The target is a RelE/StbE replicon stabilization toxin from Archaeoglobaceae.

Target sequence: MKIYLDRDAAKQVKKLKEDERSRILRRIKALEVDPFLGKKLKGRENTYSLRVGKFRAIYEIHADRDEIWVLKIDLRSRVYDRI

Starting nanobody sequence: DVQLVESGGGLVQAGGSLRLSCAASGFTFSDAVMYWGRQAPGKGREWVSGIDWDDNDTAYASSVKGRFTISRDNAKNTLYLQMNNLKPEDTALYYCVKGNGYFLWELSDFEDYGYWGQGTQVTVSS

Predicted structure:
Amino acid sequence: MKIYLDRDAAKQVKKLKEDERSRILRRIKALEVDPFLGKKLKGRENTYSLRVGKFRAIYEIHADRDEIWVLKIDLRSRVYDRI
Amino acid sequence: DVQLVESGGGLVQAGGSLRLSCAASGFTFSDAVMYWGRQAPGKGREWVSGIDWDDNDTAYASSVKGRFTISRDNAKNTLYLQMNNLKPEDTALYYCVKGNGYFLWELSDFEDYGYWGQGTQVTVSS
Repeated sequence: MKIYLDRDAAKQVKKLKEDERSRILRRIKALEVDPFLGKKLKGRENTYSLRVGKFRAIYEIHADRDEIWVLKIDLRSRVYDRI
Repeated sequence: DVQLVESGGGLVQAGGSLRLSCAASGFTFSDAVMYWGRQAPGKGREWVSGIDWDDNDTAYASSVKGRFTISRDNAKNTLYLQMNNLKPEDTALYYCVKGNGYFLWELSDFEDYGYWGQGTQVTVSS
């Protein structure tokens, strides 16, 4: 399947430090071989979450077009001190 | 339909300069990641330079960095390549390329990437 980054994901990847960006792009590229590396998200059709260190990549599989669209990169929250 | 029409190629002496242009239509140019690619005689296609849609961030192949400058004019739907200090090894058919999606890719493993124009010939004599 071909990998596409949507507008939000592209902006987020661009803002990352070079080492973090390289790690995320490598993990995203692995979806070409195994689209199901991520965990399926409940409540959304064909939507998955791929964990990459402190980040996750949210992506959709469009099997009818042979395409995978990465929608965004989330920074996973850590436990925060109160105020 | 995507249309990409390159111009500005020609014969130039080594050390000379050329400015390539690409007229784009059939898509929202200001939203597109754009590239210049080239193909030397008897060789495969290679990417040369790319420019982002968002903030005009750019990337260059190591062989052209410091000599070539990619730019765009979104009001005119036109992509440019300023080529300075040309060398005989720069002799190639130069292509305008519309990227896929919204990310500026720099990896050589994207040889089937995007929509390619017809090309404009650049010939650098020694």

All structures and changes in binding described here are computed predictions, not laboratory measurements.

## Trial 1

Q: What does Y to S at position 102, in the nanobody's CDR3 loop, do to the starting design?

A: Predicted binding is reduced, so the starting design remains the incumbent, the best so far. The mutation trades an aromatic ring for a small polar group, but neither version is placed reliably on the target, so contacts cannot explain the result.

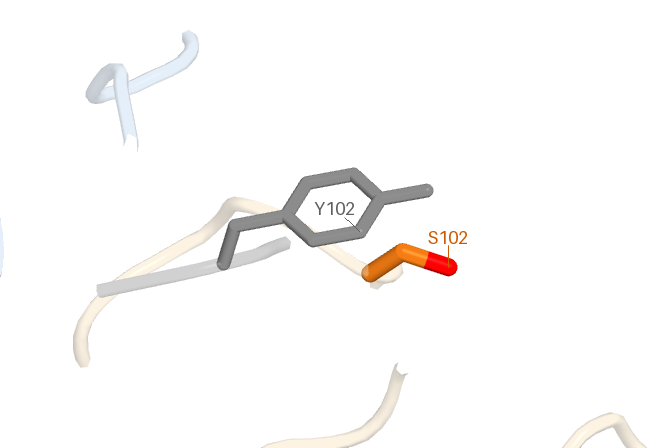
Y to S at position 102, with the old binder overlaid on the new pose, the old side chain gray and the new one orange; target residues, blue in close-ups, are too distant to appear. These views use one predicted model apiece and draw its polar contacts as dashes; the discussion ignores those that don't recur across predictions.

## Trial 2

Q: How does D to W at position 54, in CDR2, fare?

A: Predicted binding is greatly improved, and this variant becomes the incumbent. The nanobody now takes up a defined position, with its W54 lying against target K11, K14 and K15. Each of these carries its charge at the end of a long hydrocarbon stem, which probably offers a good surface for a broad aromatic ring.

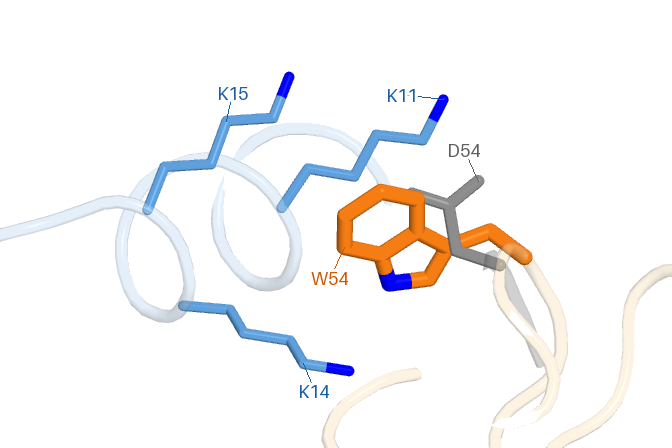
D to W at position 54, with target K11, K14 and K15.

## Trial 3

Q: What follows from G to Q at position 101, in CDR3?

A: Predicted binding is sharply reduced, and the incumbent stays. Binder G101 only grazes Y4, L5 and W69 on the target's strands, and with Q the binding mode becomes uncertain. There may be no room for a side chain here, or the loop may need the backbone flexibility of G.

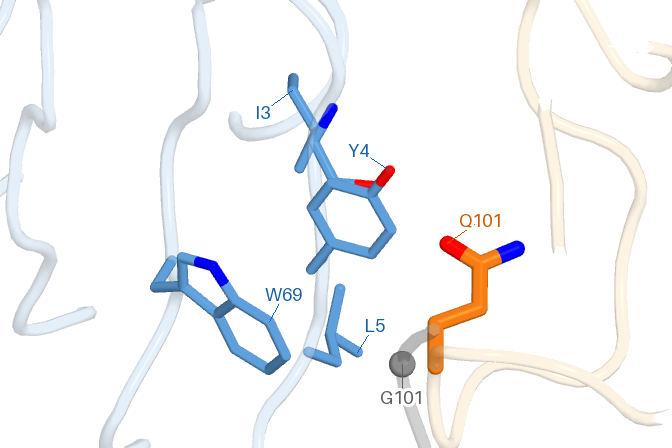
G to Q at position 101, beside target I3, Y4, L5 and W69.

## Trial 4

Q: What happens with W to L at position 53 and W to D at position 54 in CDR2, plus D to G at position 112 in CDR3?

A: Predicted binding is greatly reduced, and none of the mutations is kept. In the incumbent, W53 rests on target R7 and K11, binder W54 covers target K11, K14 and K15, and binder D112 makes a backbone hydrogen bond to target K2. The variant has no dependable placement. Undoing the gain at position 54 is a likely cause, though the other mutations may contribute.

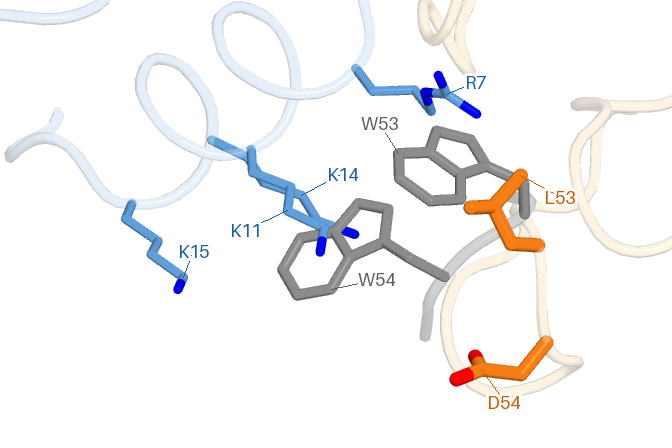
W to D at position 54 and W to L at position 53, overlaid on the incumbent's pose, with target R7, K11, K14 and K15.

## Trial 5

Q: What about D to R at position 52 and D to G at position 55 in CDR2, with Y to T at position 102?

A: The set is dropped, with predicted binding much reduced. Binder D52 and D55 both form salt bridges with target K14. Binder Y102 hydrogen bonds to target L5, backbone to backbone, and lies against target D6, R7 and W69. The variant cannot be positioned with confidence, plausibly because it removes both acids, brings a positive charge near target K14 and gives up the ring.

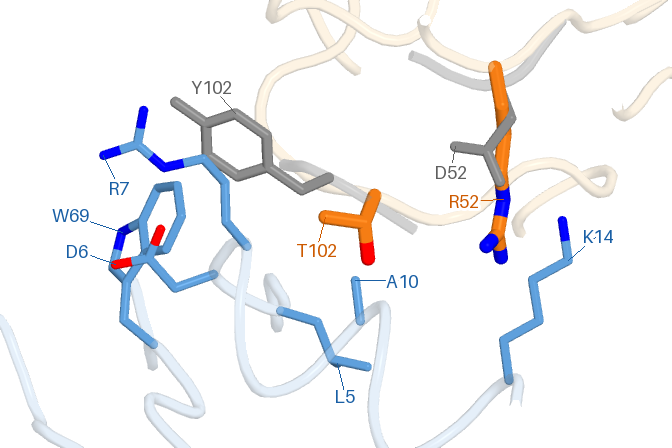
Y to T at position 102 and D to R at position 52, overlaid on the incumbent's pose, with target L5, D6, R7, K14 and W69.

## Trial 6

Q: How does the design respond to N to I at position 100, in CDR3?

A: Predicted binding is improved, and I100 joins W54 in the incumbent. Binder N100 touches target Y4 and hydrogen bonds to it, whereas I100 nestles against both Y4 and W69 of the target. A branched nonpolar side chain seems to suit these two rings better than an amide does. The gain comes even though binder S108 loses its contact with target K2 and its hydrogen bond to target E32, and binder D112 loses its backbone bond to target K2.

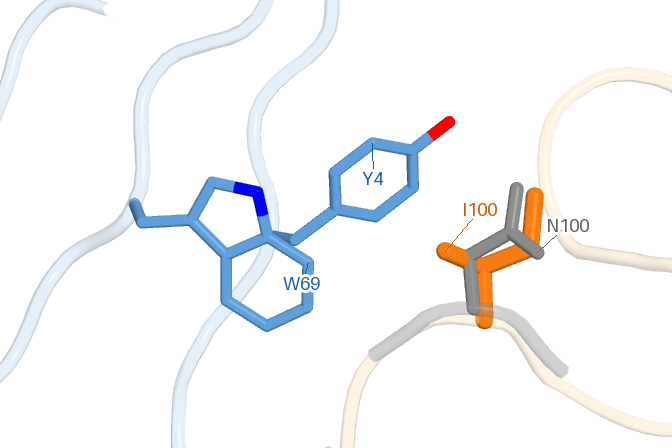
N to I at position 100, with target Y4 and W69.

## Trial 7

Q: What comes of combining D to E at position 52, I to P at position 100 and F to Y at position 103?

A: Predicted binding is strongly reduced, leaving the incumbent in place. Its F103, in CDR3, sits on a nonpolar patch of target L5, A10, V13 and L25. Its D52 pairs with target K14, and its I100 meets target Y4 and W69. No clear binding mode emerges for the variant. A hydroxyl on the nonpolar patch, a longer acid or a backbone constrained by P could each be responsible.

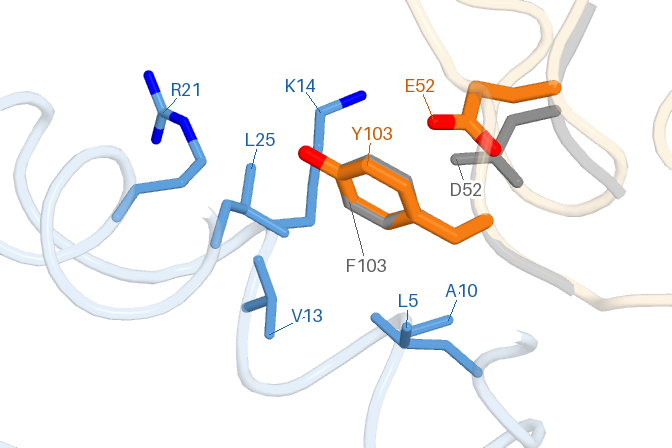
F to Y at position 103 and D to E at position 52, with target L5, A10, V13, K14 and L25.

## Trial 8

Q: What does F to H at position 103 do alone?

A: Predicted binding is reduced, so F stays. Binder F103 reaches target L5, A10, V13 and L25, while H103 keeps only L5. The smaller, more polar ring probably covers this patch less well. Binder W105 gains contacts with target K14 and R21, and binder S108 regains its hydrogen bond to target E32, but these apparently do not compensate.

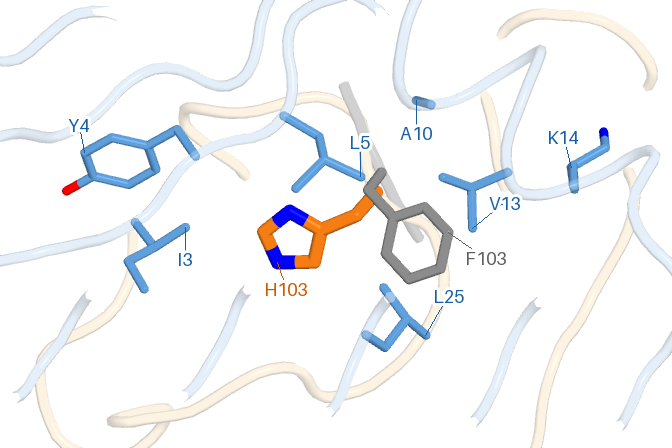
F to H at position 103, with target residues including L5, A10, V13 and L25.

## Trial 9

Q: How do W to Y at position 54, Y to D at position 102 and D to W at position 112 fare together?

A: They leave predicted binding greatly reduced and are discarded. The incumbent's W54 lies on target K11, K14 and K15, its Y102 now adds a hydrogen bond to target R7 to its earlier contacts, and its D112 forms a salt bridge with target K2. The variant's position is unresolved. Less aromatic surface at 54 and 102 and the missing charge at 112 may all matter.

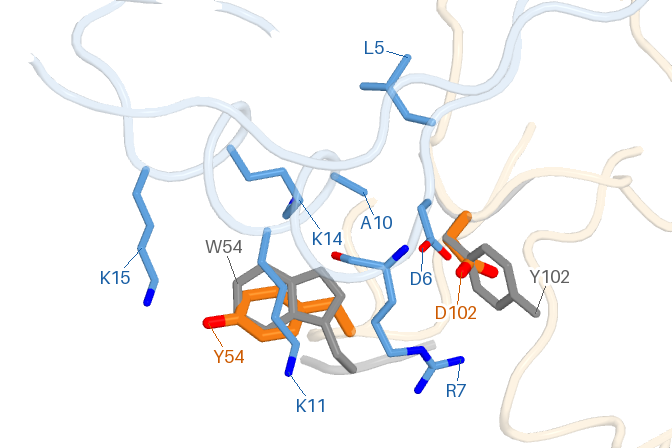
Y to D at position 102 and W to Y at position 54, with target L5, D6, R7, K11, K14 and K15.

## Trial 10

Q: What is the effect of D to L at position 31, in CDR1?

A: Predicted binding is sharply reduced, and D is retained. Binder D31 forms a salt bridge with R7 in a target helix. L is similar in size but uncharged, and with it the nanobody has no reliable placement. Since nothing else is mutated, the charge pair looks like an important anchor.

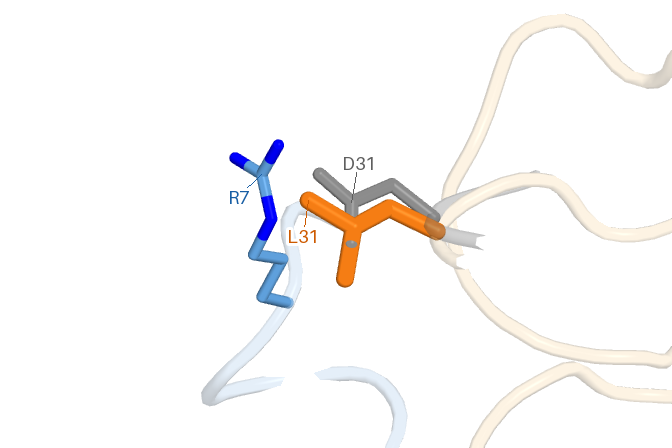
D to L at position 31, overlaid on the incumbent's pose, with target R7.

## Trial 11

Q: What if CDR2 takes D to R at position 52, W to T at position 54 and D to T at position 55?

A: Predicted binding is much reduced, and the incumbent stands. The mutations remove two acids that pair with target K14 and the ring that lies across target K11, K14 and K15, and the modelled complex becomes uncertain. Repulsion between binder R52 and this positive surface may add to the loss, but the effects cannot be separated.

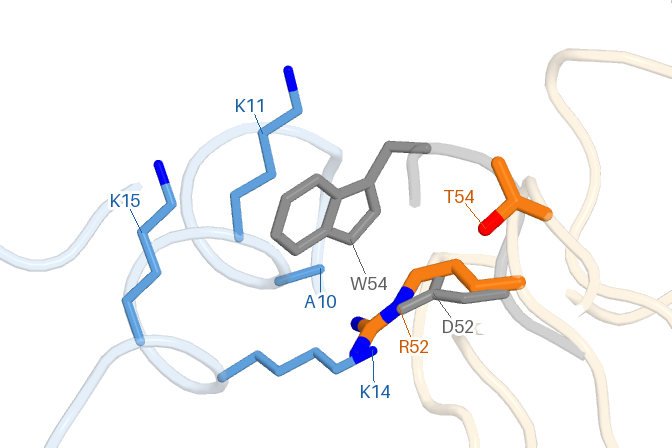
W to T at position 54 and D to R at position 52, overlaid on the incumbent's pose, with target A10, K11, K14 and K15.

## Trial 12

Q: What does W to E at position 54 do by itself?

A: Predicted binding is greatly reduced, so W stays. Binder E54 makes a salt bridge with target K11 in place of the ring's broad contact with K11, K14 and K15. Binder Y102 also loses target W69, and binder F103 loses target A10. With both D and E faring far worse than W, this position appears to need surface coverage more than a complementary charge.

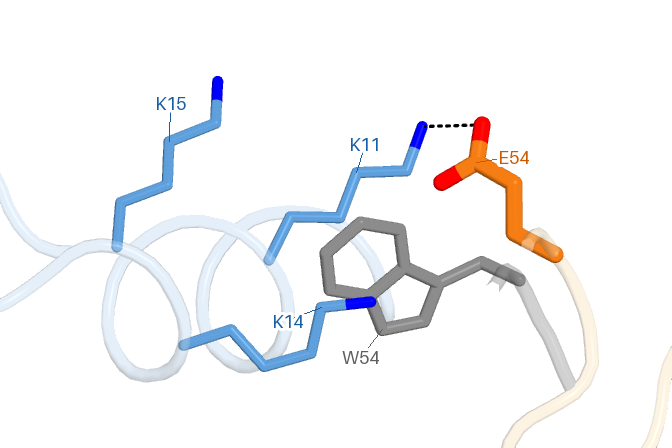
W to E at position 54, with target K11, K14 and K15.

## Trial 13

Q: What results from G to Y at position 101, Y to F at position 102 and D to N at position 112, all in CDR3?

A: Predicted binding is strongly reduced, and nothing is carried forward. A bulky ring replaces binder G101 next to the target's strands, position 102 loses the hydroxyl that can bond to target R7, and position 112 loses the charge that pairs with target K2. The variant has no trustworthy pose. Crowding at 101 would agree with trial 3, though it is not isolated here.

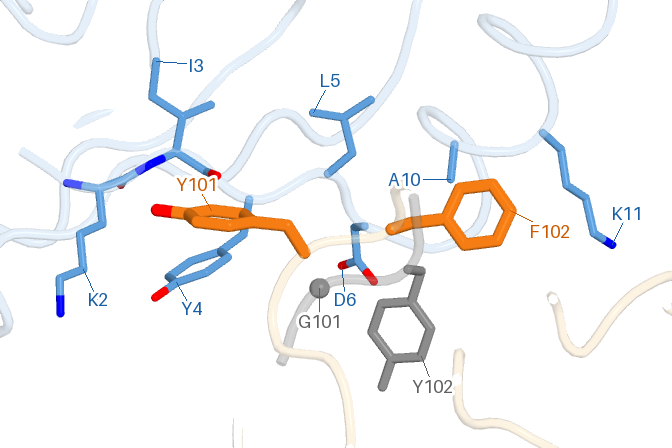
Y to F at position 102 and G to Y at position 101, overlaid on the incumbent's pose, with target K2, I3, Y4, L5 and D6.

## Trial 14

Q: How does the design fare with D to G at position 55, I to R at position 100 and F to W at position 103?

A: Predicted binding is greatly reduced, and the incumbent is kept. The binder gives up an acid paired with target K14, puts a charge where its I100 meets target Y4 and W69, and enlarges the ring facing target L5, A10, V13 and L25. Without a reliable structure for the variant, the contacts cannot show which mutation does the harm.

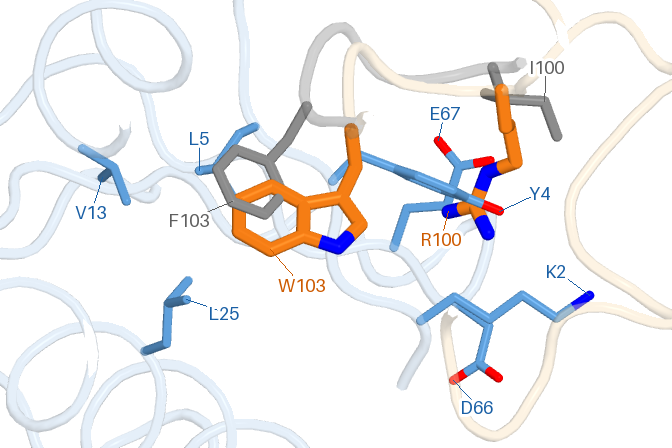
F to W at position 103 and I to R at position 100, overlaid on the incumbent's pose, with target residues including Y4, L5, V13 and L25.

## Trial 15

Q: What happens with W to L at position 53, F to W at position 103 and E to P at position 106?

A: Predicted binding is greatly improved, and all three mutations enter the incumbent. Binder W103 keeps the contacts of F with target L5, A10, V13 and L25 and extends to target K14 and R21. Binder L53 only brushes target R7, where W53 rested on both R7 and K11. Neither E nor P at 106 holds a lasting contact, though P may stiffen CDR3.

Elsewhere, binder W54 exchanges target K15 for A10, binder L107 gains target L5, binder S108 regains target K2, and binder Y102 loses target W69. Fuller coverage of the nonpolar patch is a plausible reason for the gain, but no single mutation can take the credit, and W103 is also part of the losing set in trial 14.

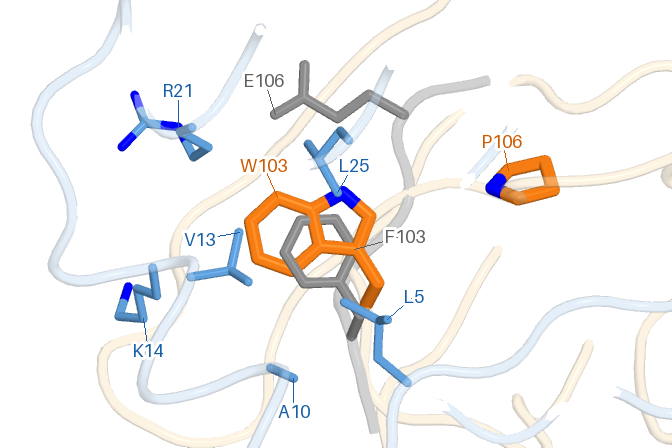
F to W at position 103 and E to P at position 106, with target L5, A10, V13, K14, R21 and L25.

## Trial 16

Q: What about D to W at position 31, D to Y at position 55 and I to M at position 100?

A: Predicted binding is sharply reduced, so the set is dropped. Rings replace the acids that pair with target R7 and K14, and a more flexible side chain replaces the I that meets target Y4 and W69. The nanobody's placement becomes uncertain. Loss of the salt bridges is a likely cause, in line with trial 10.

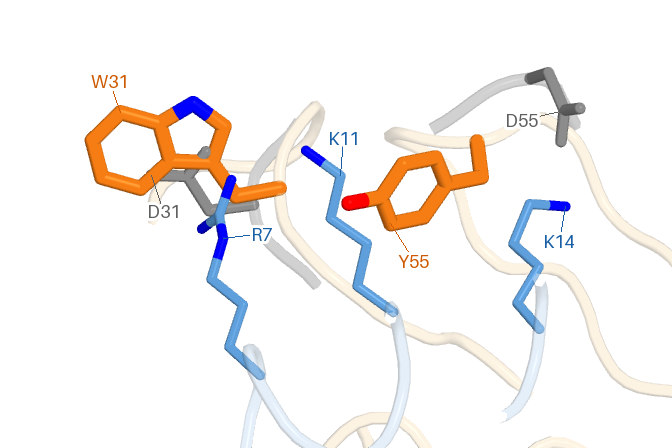
D to Y at position 55 and D to W at position 31, overlaid on the incumbent's pose, with target R7, K11 and K14.

## Trial 17

Q: What follows from D to L at position 52, W to G at position 103 and D to E at position 112?

A: The incumbent stays, as predicted binding is greatly reduced. Binder L52 merely grazes target K14, with no salt bridge, and binder G103 skims target L5 and A10, leaving most of the patch under W103 untouched. Binder W54 also comes away from target A10, K11 and K14. These losses seem to outweigh the gains: binder E112 forms a salt bridge with target K2, which D112 now hardly reaches, and binder D57 and W105 settle against target K14 and R21, respectively.

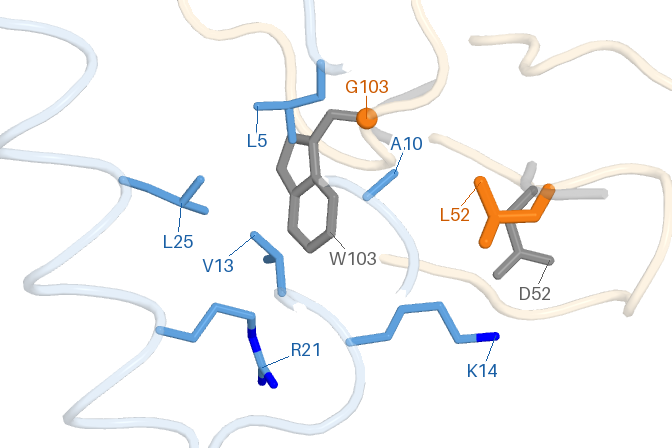
W to G at position 103 and D to L at position 52, with target L5, A10, V13, K14, R21 and L25.

## Trial 18

Q: What do D to E at position 52, D to N at position 109 and Y to F at position 113 do together?

A: Predicted binding is reduced, and the mutations are not kept. Binder E52 retains the charge yet loses the salt bridge with target K14, which suggests that length matters. In CDR3, N109 preserves the backbone hydrogen bond to target E32. Binder F113 still lies against target Y4 but loses the contact and hydrogen bond that Y113 makes with target I3. Binder W54 also loses target K14, and binder L107 loses target K29. The contacts point to positions 52 and 113 without separating them.

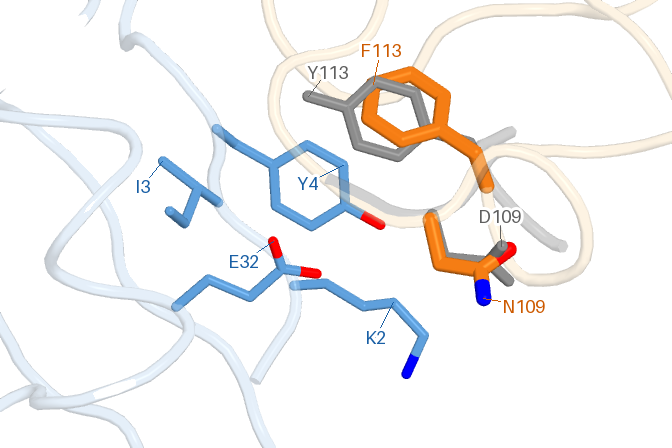
Y to F at position 113 and D to N at position 109, with target K2, I3, Y4 and E32.

## The best design

The best design comes from trial 15, with predicted binding greatly improved over the start. It carries W to L at position 53, D to W at position 54, N to I at position 100, F to W at position 103 and E to P at position 106.

Final sequence: DVQLVESGGGLVQAGGSLRLSCAASGFTFSDAVMYWGRQAPGKGREWVSGIDLWDNDTAYASSVKGRFTISRDNAKNTLYLQMNNLKPEDTALYYCVKGIGYWLWPLSDFEDYGYWGQGTQVTVSS

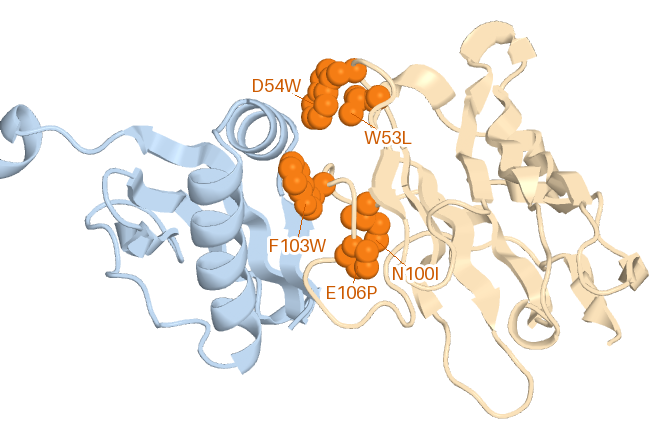
The final complex, with the target pale blue, the binder pale orange and the side chains that differ from the start as orange spheres.

## What this target wants

Along the target's positively charged helix, the predictions favor short acids around a large ring. Binder D31 pairs with target R7, binder D52, D55 and D57 pair with target K14, and binder W54 covers target A10, K11 and K14.

In CDR3, they favor nonpolar bulk: I at 100 against target Y4 and W69, and a large aromatic at 103, W in the best design, on target L5, A10, V13 and L25. Binder W105 and L107 extend this contact around target L25. Binder Y102, S108 and Y113 hydrogen bond to the backbone of the target's strand at L5 and I3, and binder D109 makes a backbone bond to target E32.

The predictions disfavor an acid at binder position 54, loss of the acid at 31, a large side chain in place of G101, and a smaller or more polar residue at 102 or 103. They also argue against replacing binder D52, D55 or Y113, although that evidence comes only from combined mutations.